Q: The target is a Sel1 repeat family protein from Enterobacteriaceae: MKKLALPALFSLCCIASAGAADNELSLAKKALLGDYQAQRNLAYGYVHGWGKNGDADFIPQDSIRACAWRKVILLANQKTADSSDYMNESVDCQKVSAADNQDVWKLVWTIVNNLPH

The starting minibinder is: NSSKKESKKELVQRFIKLIRKFLKIYMNSTSAEALEEMGEIMEEIREVLKEIEKNKGISKKLKKLLKEFFESFLKFLNN

Computed backbone of the complex, before any changes:
Amino acid sequence: MKKLALPALFSLCCIASAGAADNELSLAKKALLGDYQAQRNLAYGYVHGWGKNGDADFIPQDSIRACAWRKVILLANQKTADSSDYMNESVDCQKVSAADNQDVWKLVWTIVNNLPH
Amino acid sequence: NSSKKESKKELVQRFIKLIRKFLKIYMNSTSAEALEEMGEIMEEIREVLKEIEKNKGISKKLKKLLKEFFESFLKFLNN
């Protein structure tokens, strides 16, 4: 009897659960509830884009939203944020033109106002 | 530095909470009592920002971010 099959099945179930595709809406719902990892995943998705328009897992490339979420991560996660979060804010916000900086801050305000607590 | 001094995390959290408290009143009331309360909260926000600026445990990058956040808040209120 293969005793190792139980750990492999458990790991596969966890991977399948974690590997279920999130999309812009599902990540945004989690991120707005204050989920730190969802906030990072959403920001990453906006930096790079994911999938194609119309796909279930689609996230558009959007430097304004990416930069906004990077700022929110730092403002809302003082316990957990690390040096990579500060680096990511610097890098991702440099991709935003000066003309769009006000739009970044409007998004930051909208998000912060809707976070729990 | 015991009962009087907030941790840097608590200080930043209080700054954000005060701003959110101000916005809640700002969006829901125009009464004289609300305007007075908002004025008191704004004074407290400014005092907390001064404490943040003086806190050696808070990085320059975070201080800059919080100052920019506050400046954008003031611009929002004026529009």
């Amino acid at each position: 009897m293969k005793k190792l099959a139980l750990p492999a099945l458990f790991s596969l179930c966890c991977i399948a659960s974690a590997g279920a595709a999130d999309n812009e809406l599902s990540l945004a719902k989690k991120a707005l509830l204050g989920d730190y990892q969802a906030q990072r995943n959403l920001a990453y998705g906006y930096v790079h884009g994911w999938g194609k328009n119309g796909d279930a897992d689609f996230i558009p490339q959007d430097s304004i939203r990416a930069c906004a979420w990077r700022k929110v991560i730092l403002l809302a996660n003082q316990k957990t944020a690390d040096s990579s979060d500060y680096m990511n804010e610097s890098v991702d916000c440099q991709k935003v033109s000066a003309a769009d900086n006000q739009d970044v801050w409007k998004l930051v305000w909208t998000i912060v106002n809707n976070l729990p607590h | 530095n015991s009962s009087k001094k907030e941790s840097k995390k608590e200080l930043v959290q209080r700054f954000i909470k005060l701003i959110r408290k101000f916005l809640k009143i700002y969006m829901n009331s125009t009464s004289a009592e609300a305007l007075e309360e908002m004025g008191e909260i704004m004074e407290e926000i400014r005092e907390v920002l001064k404490e943040i600026e003086k806190n050696k445990g808070i990085s320059k990058k975070l201080k800059k971010l919080l100052k920019e956040f506050f400046e954008s808040f003031l611009k929002f209120l004026n529009n």

All structures and binding outcomes here are computed predictions, not measurements.

What happens in the first trial, with R20→A + L62→E in the binder's first and third helices?

A: Predicted affinity decreases. Neither the starting design nor this variant has a reliable placement on the target, so contacts cannot explain why. The start remains the parent sequence.

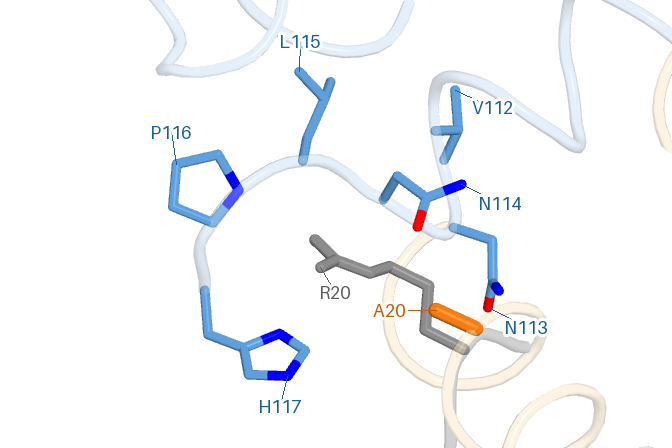
R20→A near target residues V112 to H117, with the old side chain gray, the new one orange and the target's residues blue. Each close-up shows one of several predicted models, with close polar atoms joined by dashes; some don't hold up in repeat predictions, and the text doesn't count them.

Q: What about M27→E + F76→I, in the same two helices?

A: Predicted affinity is about the same, and the parent sequence stays. The binding mode is still too uncertain to assign contacts to either position.

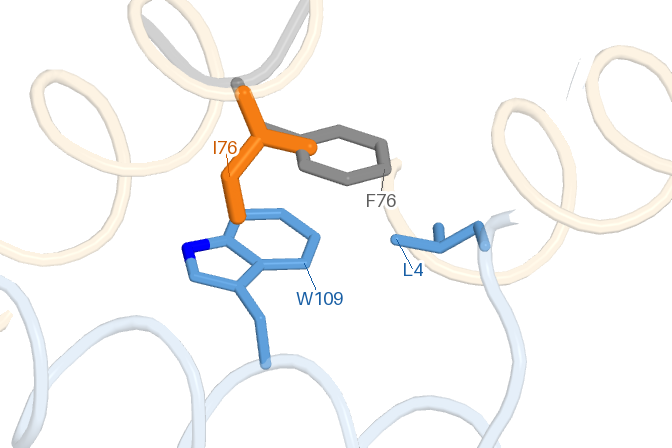
F76→I beside target L4 and W109.

Q: How does R20→G do alone?

A: It underperforms in silico and is dropped. Glycine tends to destabilize helices, which may matter here, but there is no dependable interface to inspect.

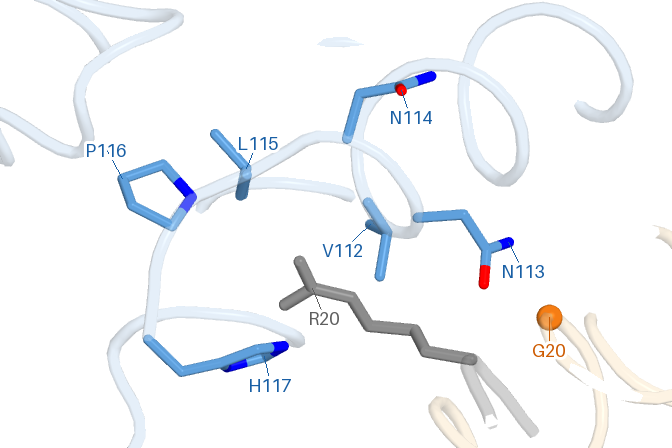
R20→G near target residues V112 to H117.

Q: And K9→H + E68→Q + F73→L, across helices 1 and 3?

A: This set outperforms the start in silico and becomes the parent sequence. A defined complex emerges: binder H9 rests against target Q78 and K79 and hydrogen-bonds to the Q78 backbone, while binder Q68 lies against target W105. The new L73 has no consistent partner. A neutral amide may suit the tryptophan's surface better than a carboxylate, but no replacement can be credited alone.

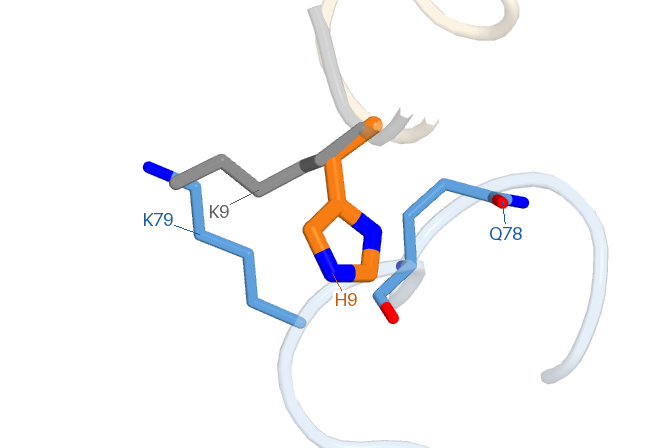
K9→H with target Q78 and K79.

Q: What comes of R20→K + S59→D, in helix 1 and the loop before helix 3?

A: Predicted affinity is essentially unchanged, so neither is kept. Binder R20 lies against target V112 and H117 and hydrogen-bonds to the backbone of V112 and L115. Lysine, also a long, positive donor, bonds to the backbone of V112 and H117. Binder position 59 only grazes target Y86 either way, and binder F69 loses its contact with V112.

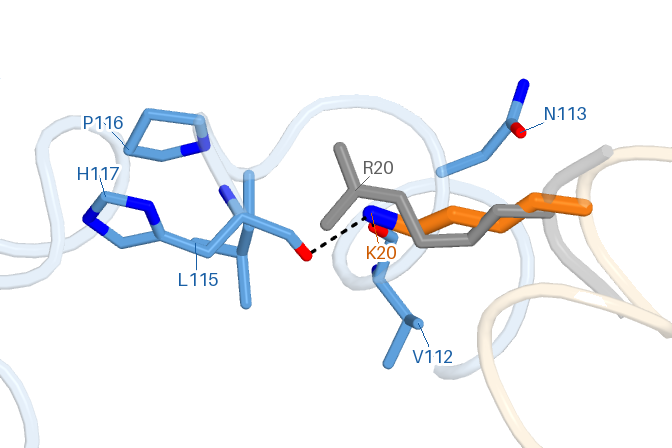
R20→K with target V112, L115 and H117.

Q: What does F69→L + K75→T do in helix 3?

A: It is expected to reduce affinity sharply, and the binder no longer docks reliably. Binder F69 fills a hydrophobic patch made of target L75, W105, V108, W109 and V112, whereas binder K75 merely brushes target Q102. Losing the ring is therefore the likelier cause.

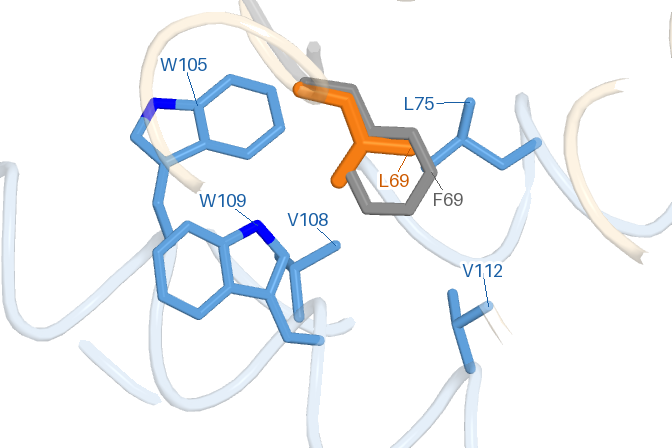
F69→L among target L75, W105, V108, W109 and V112.

Q: And F69→H by itself?

A: Predicted affinity decreases steeply, with no clear binding mode left. This trial isolates position 69. Histidine retains a ring, but a smaller, more polar one that probably matches the nonpolar patch poorly.

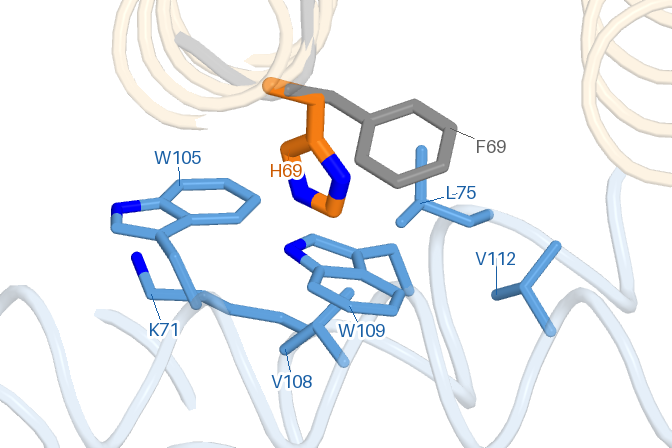
F69→H laid onto the parent's pose, with target L75, W105, V108, W109 and V112.

Q: How does R20→M + L66→H + F69→V fare?

A: It underperforms badly in silico, and its placement becomes uncertain. Methionine cannot supply arginine's side-chain hydrogen bonds to the target backbone, and valine has far less surface than phenylalanine. Binder L66 only skims target L75 in the parent. The three effects cannot be separated.

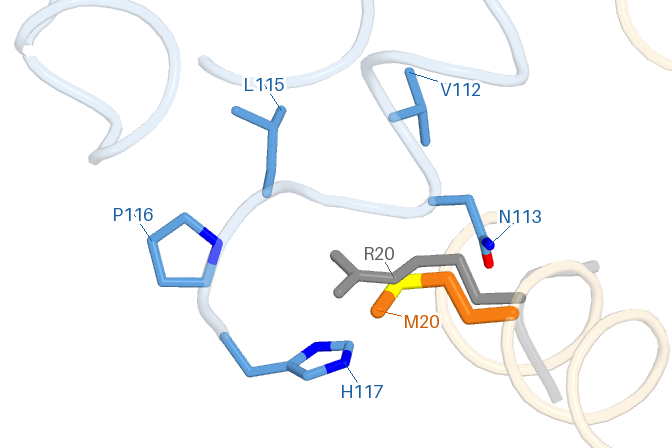
R20→M laid onto the parent's pose, near target V112, L115 and H117.

Q: What about L62→A + F69→M, both in helix 3?

A: Predicted affinity again decreases greatly, and no dependable complex forms. Alanine trims away the side chain that meets target Y86, while flexible methionine replaces a flat ring. Hydrophobicity alone may not suffice at binder position 69, though the paired replacement leaves that open.

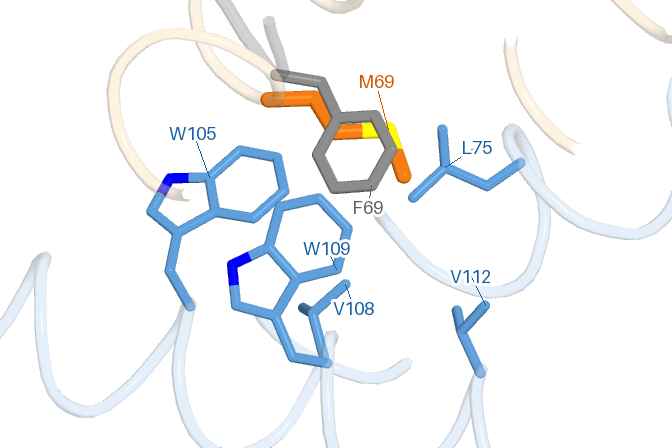
F69→M among target L75, W105, V108, W109 and V112.

Q: And K17→E + L65→D, in helices 1 and 3?

A: The pair is expected to reduce affinity severely, and the docking becomes unreliable. Binder K17 hardly reaches target H117, but binder L65 nestles among target K71, L74, L75 and W105. Burying a short, charged aspartate in those largely nonpolar surroundings is plausibly the greater cost.

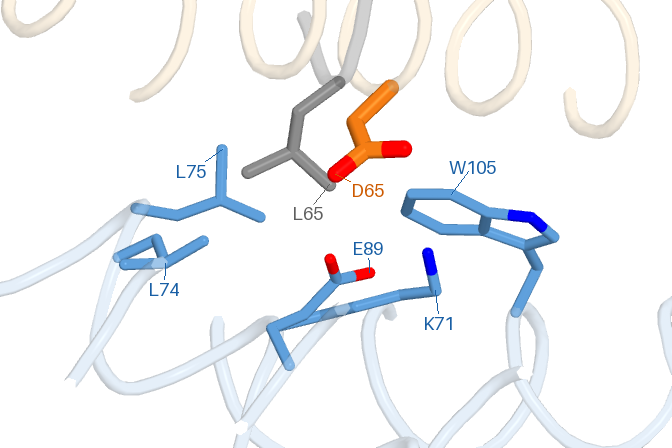
L65→D with target K71, L74, L75, E89 and W105.

Q: What follows from T30→D + K61→Y, in the first loop and helix 3?

A: Predicted affinity increases, and both enter the parent sequence. Binder K61 simply leans on target Y86. Tyrosine keeps that contact, adds packing against target E89, and hydrogen-bonds to E89 and the S90 backbone. Binder position 30 makes no lasting contact before or after, so the tyrosine probably matters more.

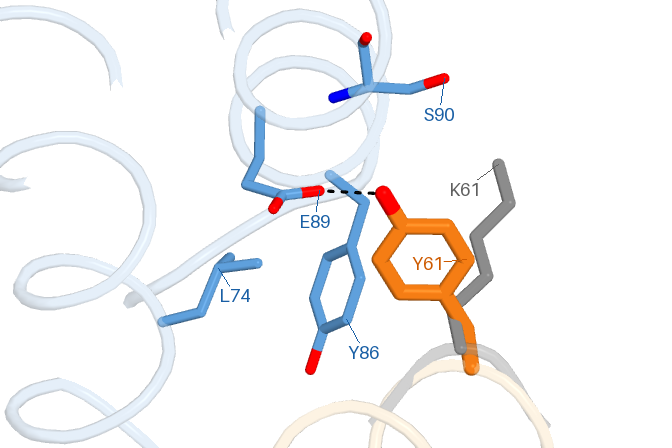
K61→Y with target L74, Y86, E89 and S90.

Q: How does L62→E + S72→H, in helix 3, compare?

A: It underperforms in silico by a wide margin and loses its defined placement. In this parent, binder L62 lightly touches target Q78 and Y86, and binder S72 sits against target W105. Histidine may crowd that tryptophan, though the new charge at 62 could also contribute.

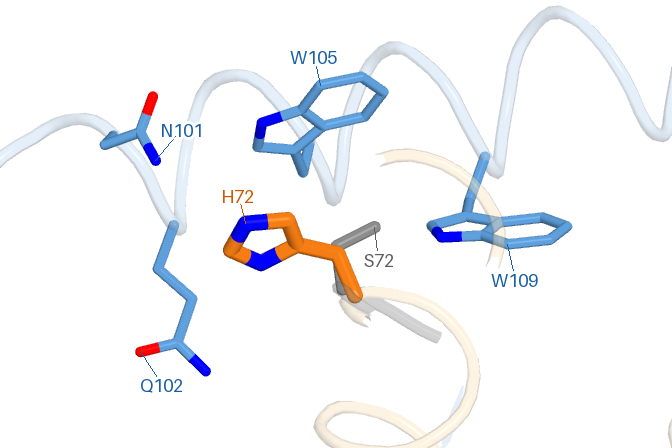
S72→H with target N101, Q102, W105 and W109.

Q: What about L65→W alone?

A: It is expected to enhance affinity and is carried forward. Where leucine meets target K71, L74, L75 and W105, tryptophan lies against L74, Y86 and E89 and hydrogen-bonds to E89. Its broad ring and NH donor seem suited to this partly nonpolar, partly acidic surface. The binder also shifts: its I16 gains target L75 and Q78, and its I19 gains L75, while its H9 and V12 leave Q78, and H9 leaves K79 too.

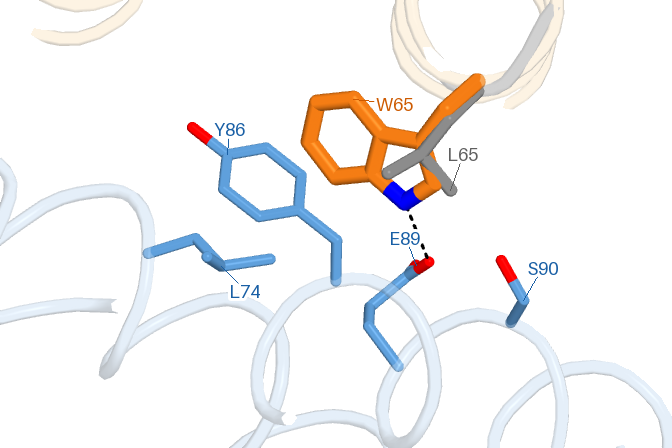
L65→W with the old binder laid onto the new pose, beside target L74, Y86, E89 and S90.

Q: And I19→G + E36→K, in helices 1 and 2?

A: Predicted affinity decreases sharply, leaving no trustworthy complex. Glycine removes the side chain that covers target L75 and may loosen helix 1. Binder E36 has no regular target partner, which points toward position 19 without proving it.

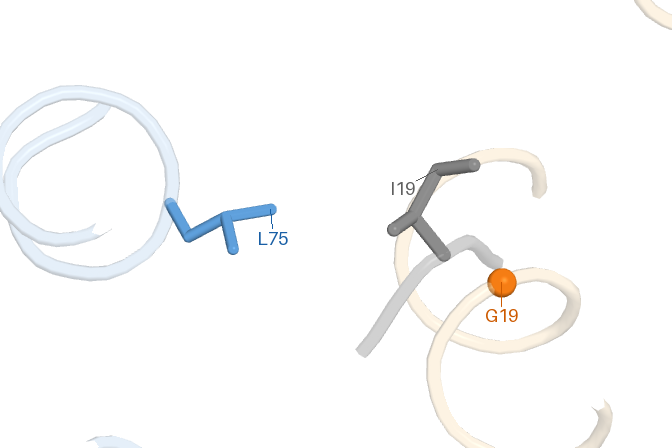
I19→G beside target L75.

Q: What does H9→R + I16→V do in helix 1?

A: It outperforms the parent sequence in silico and takes its place. Binder R9 just reaches target K79, where histidine has no persistent contact, and valine meets target L75 and Q78 as isoleucine does. These small differences do not clearly explain the gain.

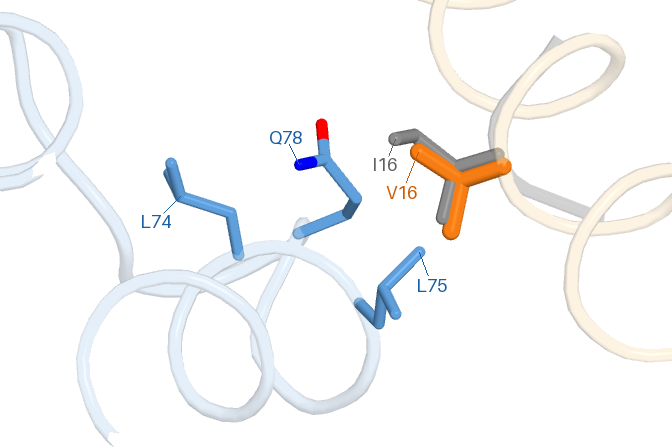
I16→V with target L74, L75 and Q78.

Q: How does F76→I fare on its own in this parent?

A: It is expected to reduce affinity and is not kept. Both residues contact target Q102 and W105 and hydrogen-bond to Q102 through their backbone. The differences lie in helix 1: binder K24 gains target W109, binder M27 trades target N113 for W105 and K106, binder R20 stops packing against target L75, and binder L23 loses its bond to N113. The phenyl ring may help set how the whole binder sits.

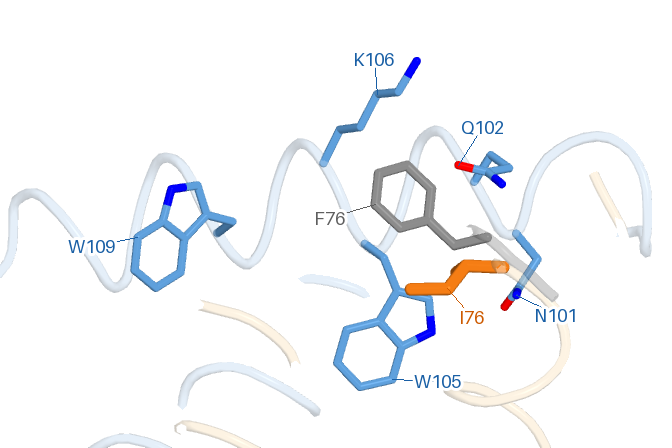
F76→I with target Q102, W105, K106 and W109.

Q: What about I19→G + L23→F + N55→S, in helix 1 and the second loop?

A: The variant underperforms heavily in silico and has no settled binding mode. Glycine again removes the side chain facing target L75. Binder L23 bonds to target N113 through its backbone, an approach that a bulkier side chain might obstruct, while binder N55 has no stable contact to lose.

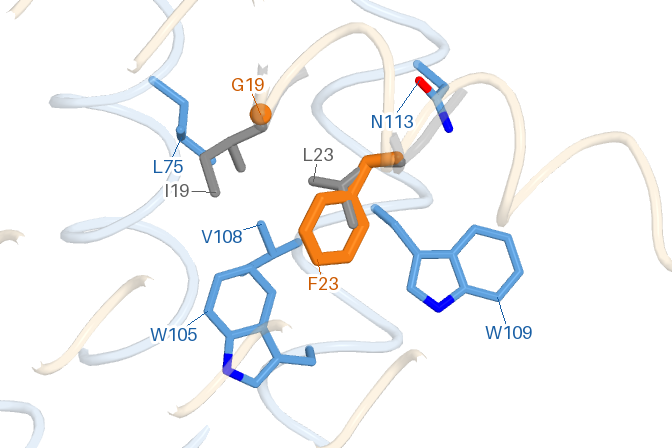
L23→F + I19→G laid onto the parent's pose, with target L75, W109 and N113.

Q: And Q68→R + F69→A + S72→H, all in helix 3?

A: Predicted affinity decreases greatly, though the binder still docks in a shifted position. Binder F69 contacts target K71, L75 and W105, whereas alanine meets W105 and W109. Histidine at 72 stays against W105 but loses serine's hydrogen bonds to target N101 and W105. Binder position 68 has no steady partner either way. In helix 1, binder V16 leaves target Q78, and binder I19 moves from target L75 to W109. The lost ring and hydrogen bonds are both plausible causes.

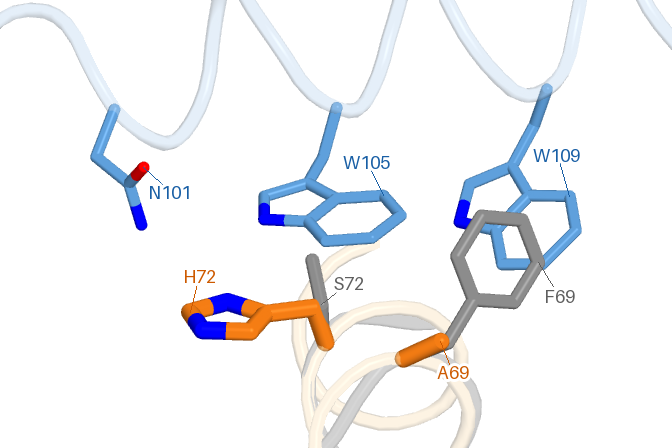
S72→H + F69→A with the old binder laid onto the new pose, near target N101, W105 and W109.

Q: What happens with L23→F + W65→F + Q68→R?

A: The combination is expected to reduce affinity markedly, and its placement is unresolved. Phenylalanine at 65 cannot donate tryptophan's hydrogen bond to target E89 and offers less surface to L74 and Y86. Binder Q68 has no consistent contact, but added bulk at binder position 23, near target N113, may share the blame.

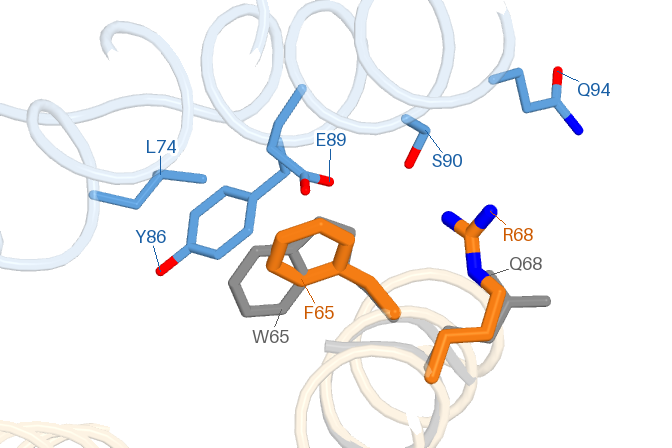
W65→F + Q68→R laid onto the parent's pose, with target L74, Y86, E89, S90 and Q94.

Q: Which design is best overall?

A: The one carrying K9→R + I16→V + T30→D + K61→Y + L65→W + E68→Q + F73→L. It far outperforms the start in silico and has a confidently predicted interface. Its sequence is: NSSKKESKRELVQRFVKLIRKFLKIYMNSDSAEALEEMGEIMEEIREVLKEIEKNKGISKYLKKWLKQFFESLLKFLNN

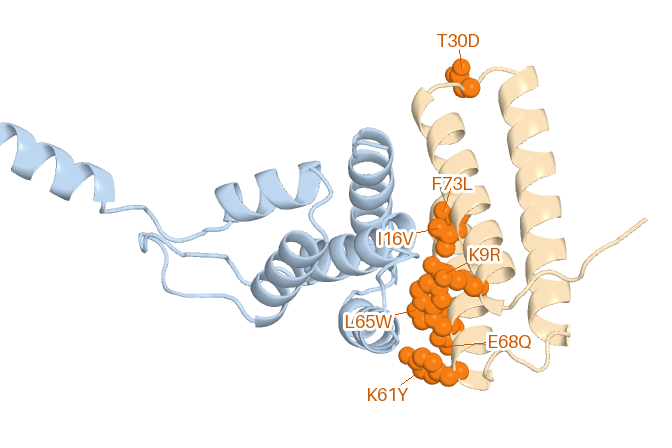
The final complex, with the target pale blue, the binder pale orange and side chains that differ from the start as orange spheres.

Q: What does this target want from a binder?

A: The predictions favor an aromatic face on binder helix 3. At one end, rings that can hydrogen-bond suit positions 61 and 65: tyrosine reaches target S90, and tryptophan meets target L74, Y86 and E89, with binder L62 also against Y86. Further along, binder F69, S72, L73 and F76 gather around target W105. Phenylalanine is preferred at 69 and 76, and a small hydrogen-bonding residue appears to suit 72.

On helix 1, they favor aliphatic side chains at 16 and 19 against target L75, and a long, positive donor at 20. Binder Y26 and M27 cover target W109, and the backbone of binder L23 bonds to target N113.

They disfavor histidine at 69, glycine at 20 and, once the interface is established, isoleucine at 76. On the weaker evidence of combined replacements, they also argue against nonaromatic residues at 69, acidic ones at 62 or 65, glycine at 19, histidine at 72, and phenylalanine at 23 or 65.